Sequence variants of a minibinder against an alphaproteobacterial alkylated DNA repair protein

The binder covers a surface of the alkylated DNA repair protein from Alphaproteobacteria where helices, a strand and adjoining loops form a nonpolar patch with polar and charged edges. The 74-residue minibinder meets it with its first and third helices. All structures and changes in binding described here are computed, and none is measured.

Target sequence: MAFPEAISADKATPLMSHIQDKRLADLPAGAVLISEFVSSAREVELLEWVDRQHWRDDLRRRVQHYGWVYDYRARHVAADAYLGPLPLSLRAECDLIRALDLFGEQPSQIIVNEYEPGQGIAPHTDCVPCFGPVVASLSLGSPCEIVFGNKTSGAKVGCLLEPRSLLVLGGPARFEWTHAIPARKSDVVEGVRTARKRRVSLTYRTVLAG

Starting binder: SLEDLLHALDVAERVIAEAFGPGRFDPEAVPKLRRKMRELAKRKTPEQAAERRDRIVREYVEFANGTMREIEAE

Folding the sequences together gives this model.
Amino acid sequence: MAFPEAISADKATPLMSHIQDKRLADLPAGAVLISEFVSSAREVELLEWVDRQHWRDDLRRRVQHYGWVYDYRARHVAADAYLGPLPLSLRAECDLIRALDLFGEQPSQIIVNEYEPGQGIAPHTDCVPCFGPVVASLSLGSPCEIVFGNKTSGAKVGCLLEPRSLLVLGGPARFEWTHAIPARKSDVVEGVRTARKRRVSLTYRTVLAG
Amino acid sequence: SLEDLLHALDVAERVIAEAFGPGRFDPEAVPKLRRKMRELAKRKTPEQAAERRDRIVREYVEFANGTMREIEAE
């Protein structure tokens, strides 16, 4: 059996670029949704692990910070906000993100967000001076609609985030569009109005702190 | 776990096939990698086995990216 030799020098992210070129029909340019990024068994493991950790609840929703603290009020990552290496229990998905060359480097921050029915997040673009040119969010639990808004044209695009999917935002989707989760209790799933249940997301970013 | 690492190979295969089209690579490449991962699961130290499994996925993805760059340059 011949195992191909690894290519040691990686100049670009041709896999991610190629996927983005092919998947423009349903999402803003530069957005990619990878279904079943984690297995059902891994989803259970992640949810159980996350629920054993401390939740901060001083926002409209519960959050956990790993790697670096993000100050939501100041929209800033302070130079002394480092929390240490990412937990080993969350490493497998960071390794897959790196192996698939989605970011060009290892993520250095994970934010865990919990969304109960009726909770959402207002339209925003992740802090441009804080984080690298690609961000990703793994969805666990309930399906949930995300809504993209073009900052210049006002165009809106909705997308259902299925459980175990990874949403990757680069290029225009990262910089020229906002994204939001409307504060609703239901979404249309496969043509049927479906009540939301609890959703947990893990958002992966590379911190640009100096 | 082994199940998580085999799933990672499935994700990589699916992403690569979607990006580059089916039939671009040796149809035995993924089955061979799956057998290799199962043999690595019999390794004595879990850390060594996990590191080697991660390297195999990265090498497969890097090989696919390199092949695609050569095809596109043509």

Edits always name binder residues. Each mutant is made from and compared with the running best, initially the starting binder, and its edits carry forward only where stated.

D4Q/A19D alters both ends of helix 1, where D4 touches target R42 near E45, and A19 rests against target L15 and I19. The pair is predicted to weaken binding. The mutant cannot be placed reliably, but a carboxylate beside those nonpolar residues is a plausible cost.

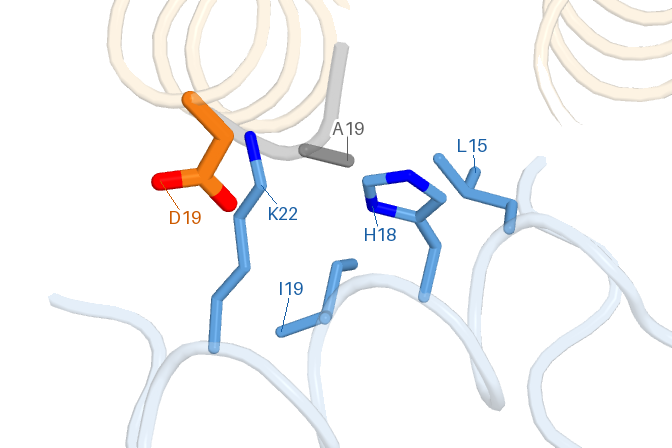
A19D, overlaid on the earlier pose, with the old side chain gray, the new one orange and target L15, H18, I19 and K22 blue. These views use one predicted model apiece and draw its polar contacts as dashes; the text counts only contacts that most of the models share.

In R58K/F63L, on helix 3, the arginine being replaced touches target A99 near the like-charged R98, while F63 has no lasting contact. Predicted binding is essentially unchanged. Binder K58 keeps the same charge and neighbours, which may explain the tolerance, although binder N65 and R69 lose contacts.

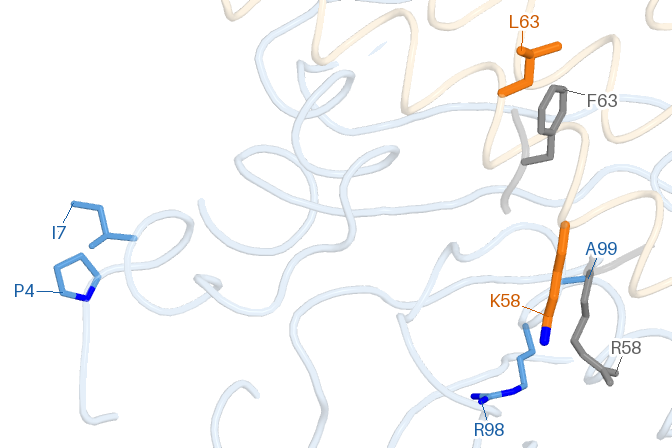
R58K/F63L with target P4, I7, R98 and A99.

K32I/V61R changes a helix 2 lysine without steady target contact and a helix 3 valine lying against target L100. This mutant is expected to hurt binding and has no dependable bound structure. A long, charged arginine may be ill suited to a place beside leucine.

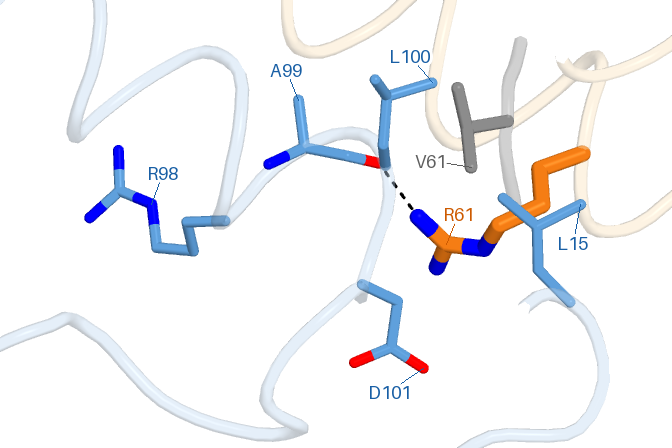
V61R with target L15 and R98 to D101.

R14E/R58Y replaces R14, which hydrogen bonds to the backbone of target S35, and R58, next to target A99. Weaker binding is predicted, with the binder's placement uncertain. Glutamate cannot donate a hydrogen bond as arginine does, though the tyrosine may also contribute.

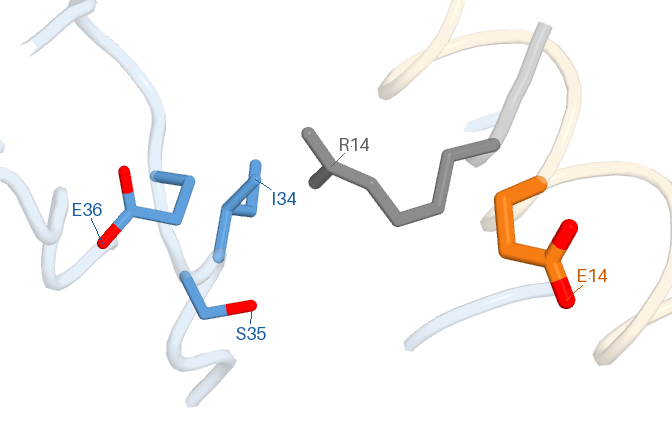
R14E, overlaid on the earlier pose, with target I34, S35 and E36.

R43S shortens a loop residue that makes no consistent contact with the target. The edit is expected neither to help nor to hurt. That fits a position outside the interface, although the mutant's bound arrangement is unresolved.

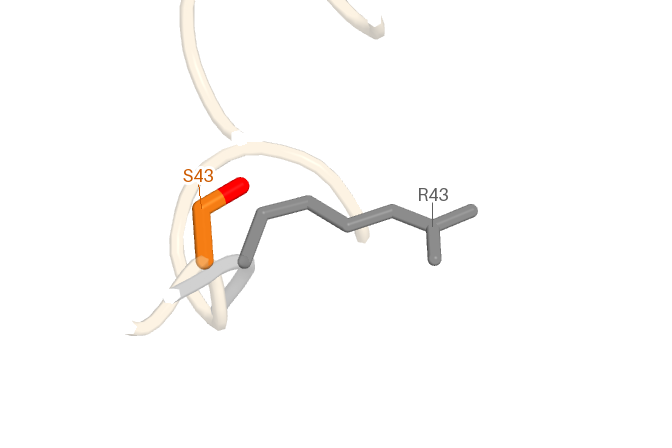
R43S, overlaid on the earlier pose, with no target residue near enough to draw.

H7T replaces a helix 1 histidine that lies against target V38 and S39 and hydrogen bonds to the backbone of E36 and S39. This single edit is predicted to weaken binding. No reliable complex emerges, but threonine is probably too short to engage that loop in the same way.

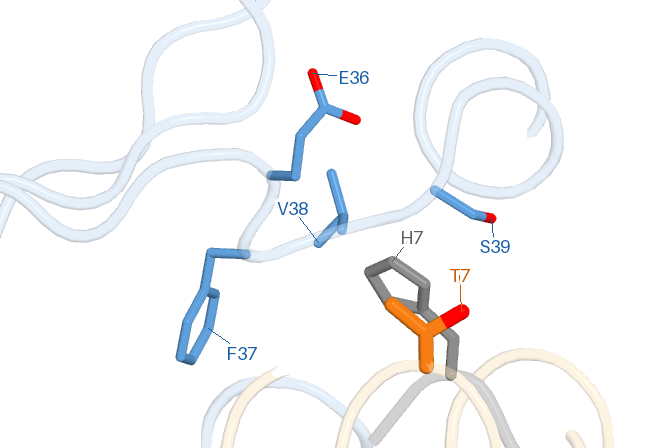
H7T, overlaid on the earlier pose, with target E36 to S39.

A12G/F63Y changes A12, which only grazes target L100, and F63, which has no stable partner on the target. Together the edits are expected to hurt, and the binding mode is unclear. The contacts offer little explanation, though glycine may destabilize helix 1.

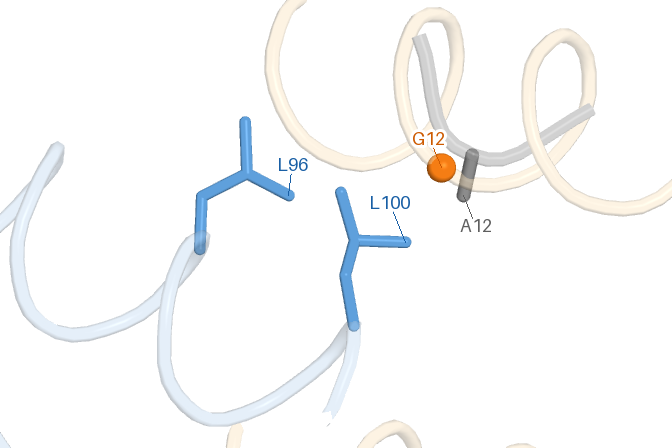
A12G with target L96 and L100.

Y60F removes the hydroxyl from a helix 3 tyrosine with no persistent target contact. The edit is predicted to strengthen binding, and the mutant becomes the running best. F60 makes no steady contact either, but binder E18 and V57 now reach target V32 and L100, respectively. Binder R58 leaves the like-charged target R98, while binder V15 and N65 lose contacts. The benefit may therefore be indirect, through altered helix packing.

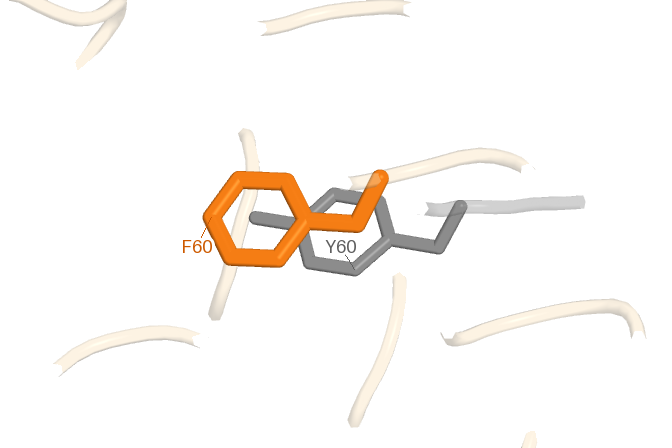
Y60F, with no target residue near enough to draw.

A19L/P31A enlarges A19, which touches target L15 and I19 and bonds through its backbone to K22, and replaces a noncontacting helix 2 proline. The pair is predicted to strengthen binding greatly, and both edits carry forward. Binder L19 meets the same nonpolar residues, its backbone now bonding to target H18. The binder shifts, its D4 forming a salt bridge with target R42 and its V15 reaching target L100, as its H7 and R14 contacts rearrange. Leucine plausibly fills the patch better, and losing proline may steady helix 2, but their shares cannot be separated.

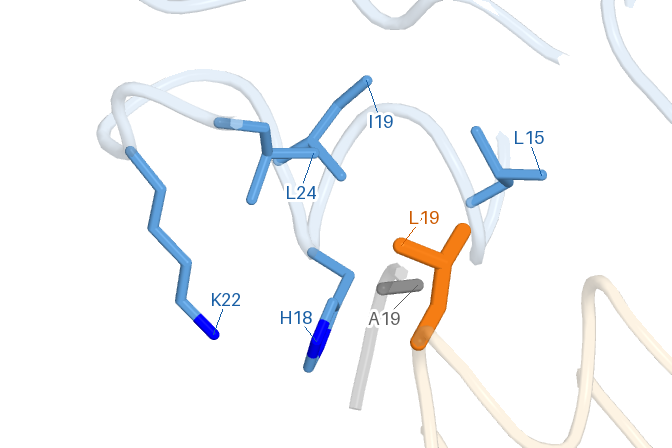
A19L with target L15, H18, I19, K22 and L24.

R14E/E72K reverses the charges of R14, hydrogen bonded to the backbone and side chain of target S35, and E72, resting on target P14. The mutant is expected to hurt binding badly and cannot be positioned with confidence. Both mutants containing R14E fare poorly, suggesting that bonding to S35 matters, though neither isolates the edit.

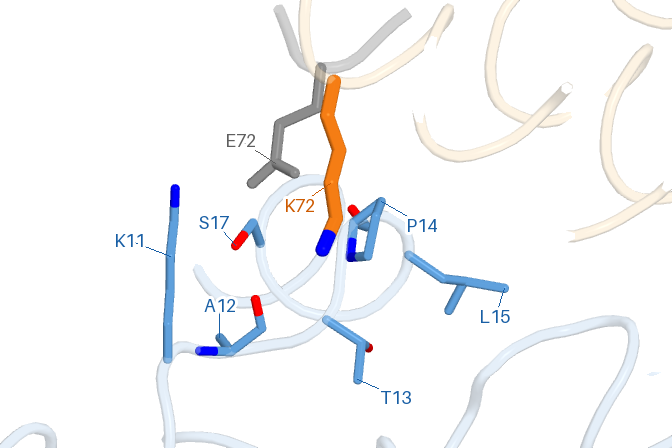
E72K, overlaid on the earlier pose, with target K11 to L15 and S17.

F20V removes the helix 1 ring that lies against target H18. On its own, it is predicted to weaken binding sharply. Valine only brushes target K22, and the binder moves, gaining backbone bonds to target E36 and F37 but losing the salt bridge to R42 and its V15 contact with target L100. The ring probably helps hold helix 1 in position.

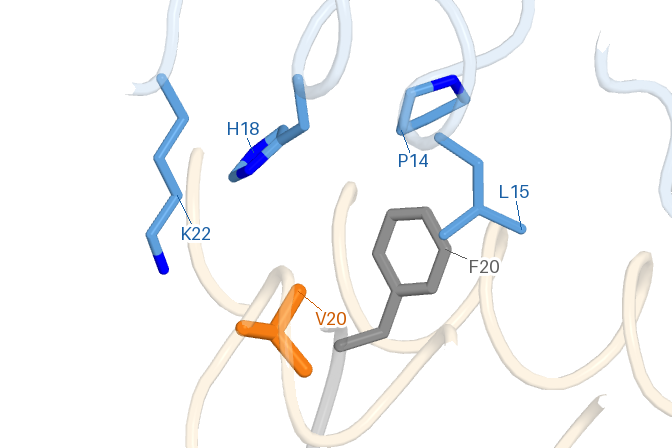
F20V with target P14, L15, H18 and K22.

R43S/E51A removes charges from the loop and helix 3, at positions with no regular target contact. The pair is expected to help, and this mutant becomes the running best. Neither new residue engages the target, so contacts do not explain the gain. R43S alone is neutral in the starting binder, which hints at E51A, but the backgrounds differ.

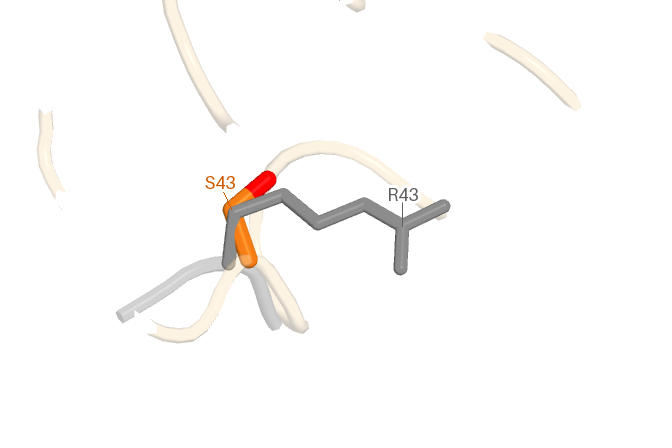
R43S, with no target residue close enough to show.

V15W/F60Y enlarges V15, which meets target I34 and L100, and restores the hydroxyl at F60, by now in contact with target A99. Much weaker binding is predicted, without a trustworthy bound structure. Tryptophan may crowd the valine's site, and F60Y undoes an earlier favorable edit.

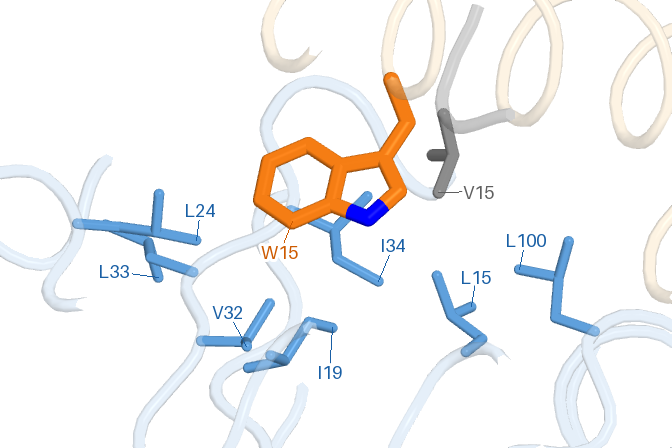
V15W with target L15, I19, L24, I34 and L100.

R53W/M68W changes helix 3, where R53 forms a salt bridge with target D95 near R91, and M68 touches target P14 and L100. These edits are expected to hurt considerably. Binder W53 only hydrogen bonds to D95, W68 trades target L100 for L15, and binder A64 leaves target A99. Both the lost charge pair and the added bulk may be responsible.

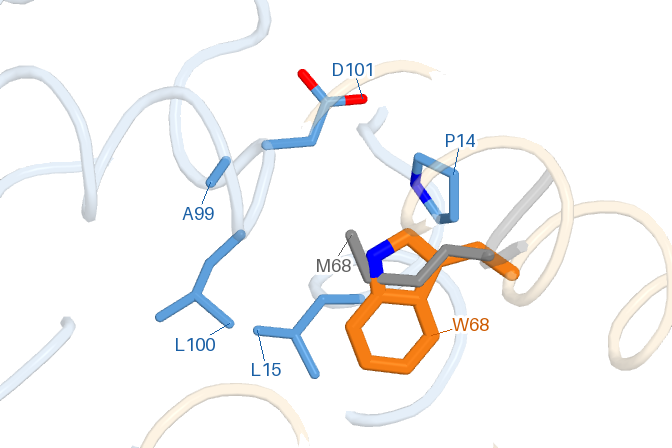
M68W with target P14, L15 and A99 to D101.

A8L/F20W enlarges A8, against target L96, and F20, against target H18. The combination is predicted to weaken binding. Binder L8 adds target A92, and W20 adds target P14, L15 and a hydrogen bond to H18. However, binder L19 parts from target L15 and I19, and the salt bridge to target R42 breaks, so the larger residues seem to displace more useful contacts.

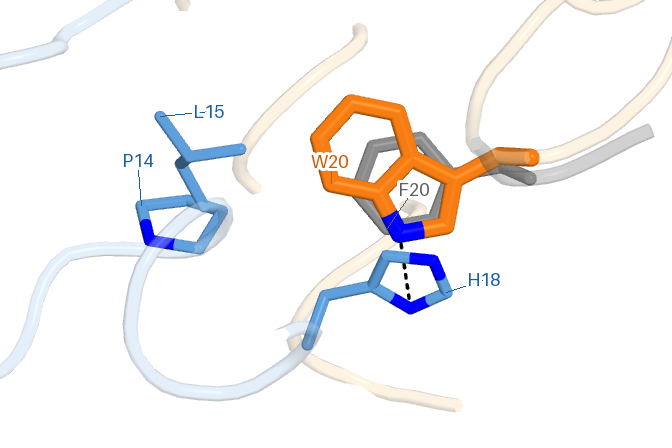
F20W with target P14, L15 and H18.

F20H/V61F alters the ring beside target H18 and the valine touching target R98 and A99. A large loss of binding is predicted. Binder H20 scarcely reaches target H18 and K22, F61 exchanges target R98 for D95, and the salt bridge to target R42 is lost again. Histidine may be too small and polar here, while phenylalanine may push helix 3 out of place.

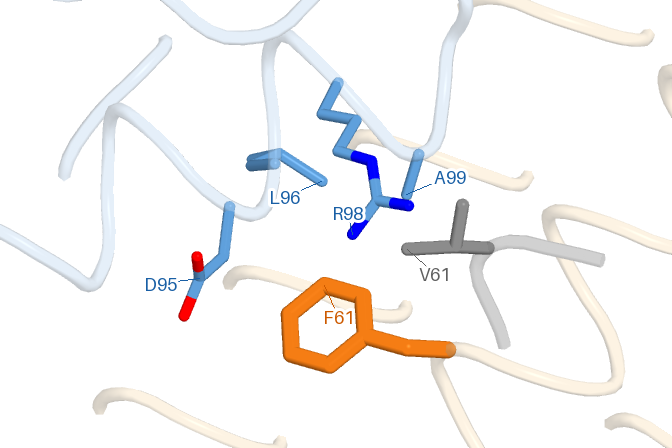
V61F with target D95, L96, R98 and A99.

V15L/M68I makes nonpolar exchanges at V15, against target I34 and L100, and M68, against target P14 and L100. The mutant is expected to hurt binding severely. Both new residues lose L100, with I68 meeting target L15 instead, and binder L19 loses its links to target L15 and H18. Shape appears to matter here as well as hydrophobicity.

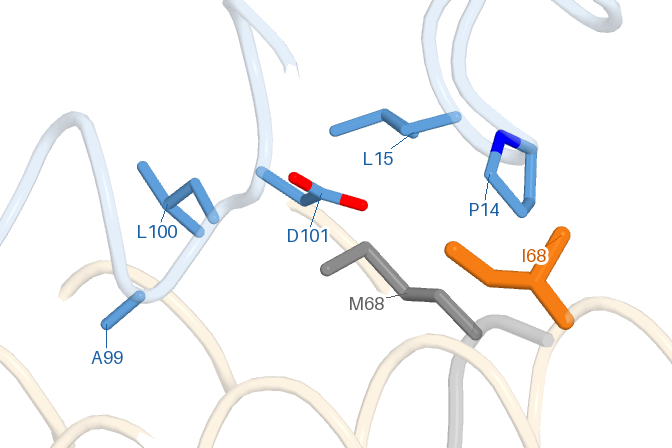
M68I with target P14, L15 and A99 to D101.

The best design overall carries A19L/P31A/R43S/E51A/Y60F. It has a confidently modelled interface and is predicted to bind far more strongly than the starting binder.

Its sequence: SLEDLLHALDVAERVIAELFGPGRFDPEAVAKLRRKMRELAKSKTPEQAAARRDRIVREFVEFANGTMREIEAE

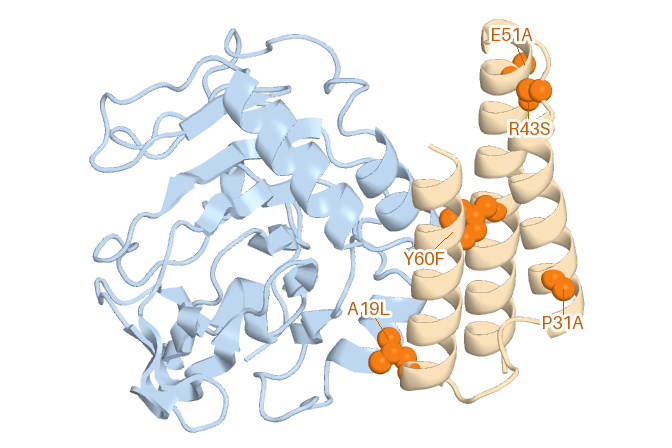
The whole complex, with the target pale blue, the binder pale orange and side chains that differ from the start as orange spheres.

The predictions favor a closely fitted nonpolar face on binder helix 1: small A8 on target L96, V11 on target F37 and L96, V15 on target I34 and L100, L19 on target L15 and I19, and a phenyl ring at position 20 against target H18. Along the edge they favor hydrogen bonding from binder H7 and R14 to the target's S35 to S39 loop, and an acid at position 4 opposite target R42.

On helix 3, the favored design pairs basic R53 with target D95, sets nonpolar F60, V61 and A64 around target A99, and spans target P14 and L100 with flexible M68. Single edits argue against threonine at binder position 7, valine at 20 and tyrosine at 60. Paired edits argue, less specifically, against charge at 19 or 61, an acid at 14, and larger or reshaped side chains at 15, 20, 61 and 68.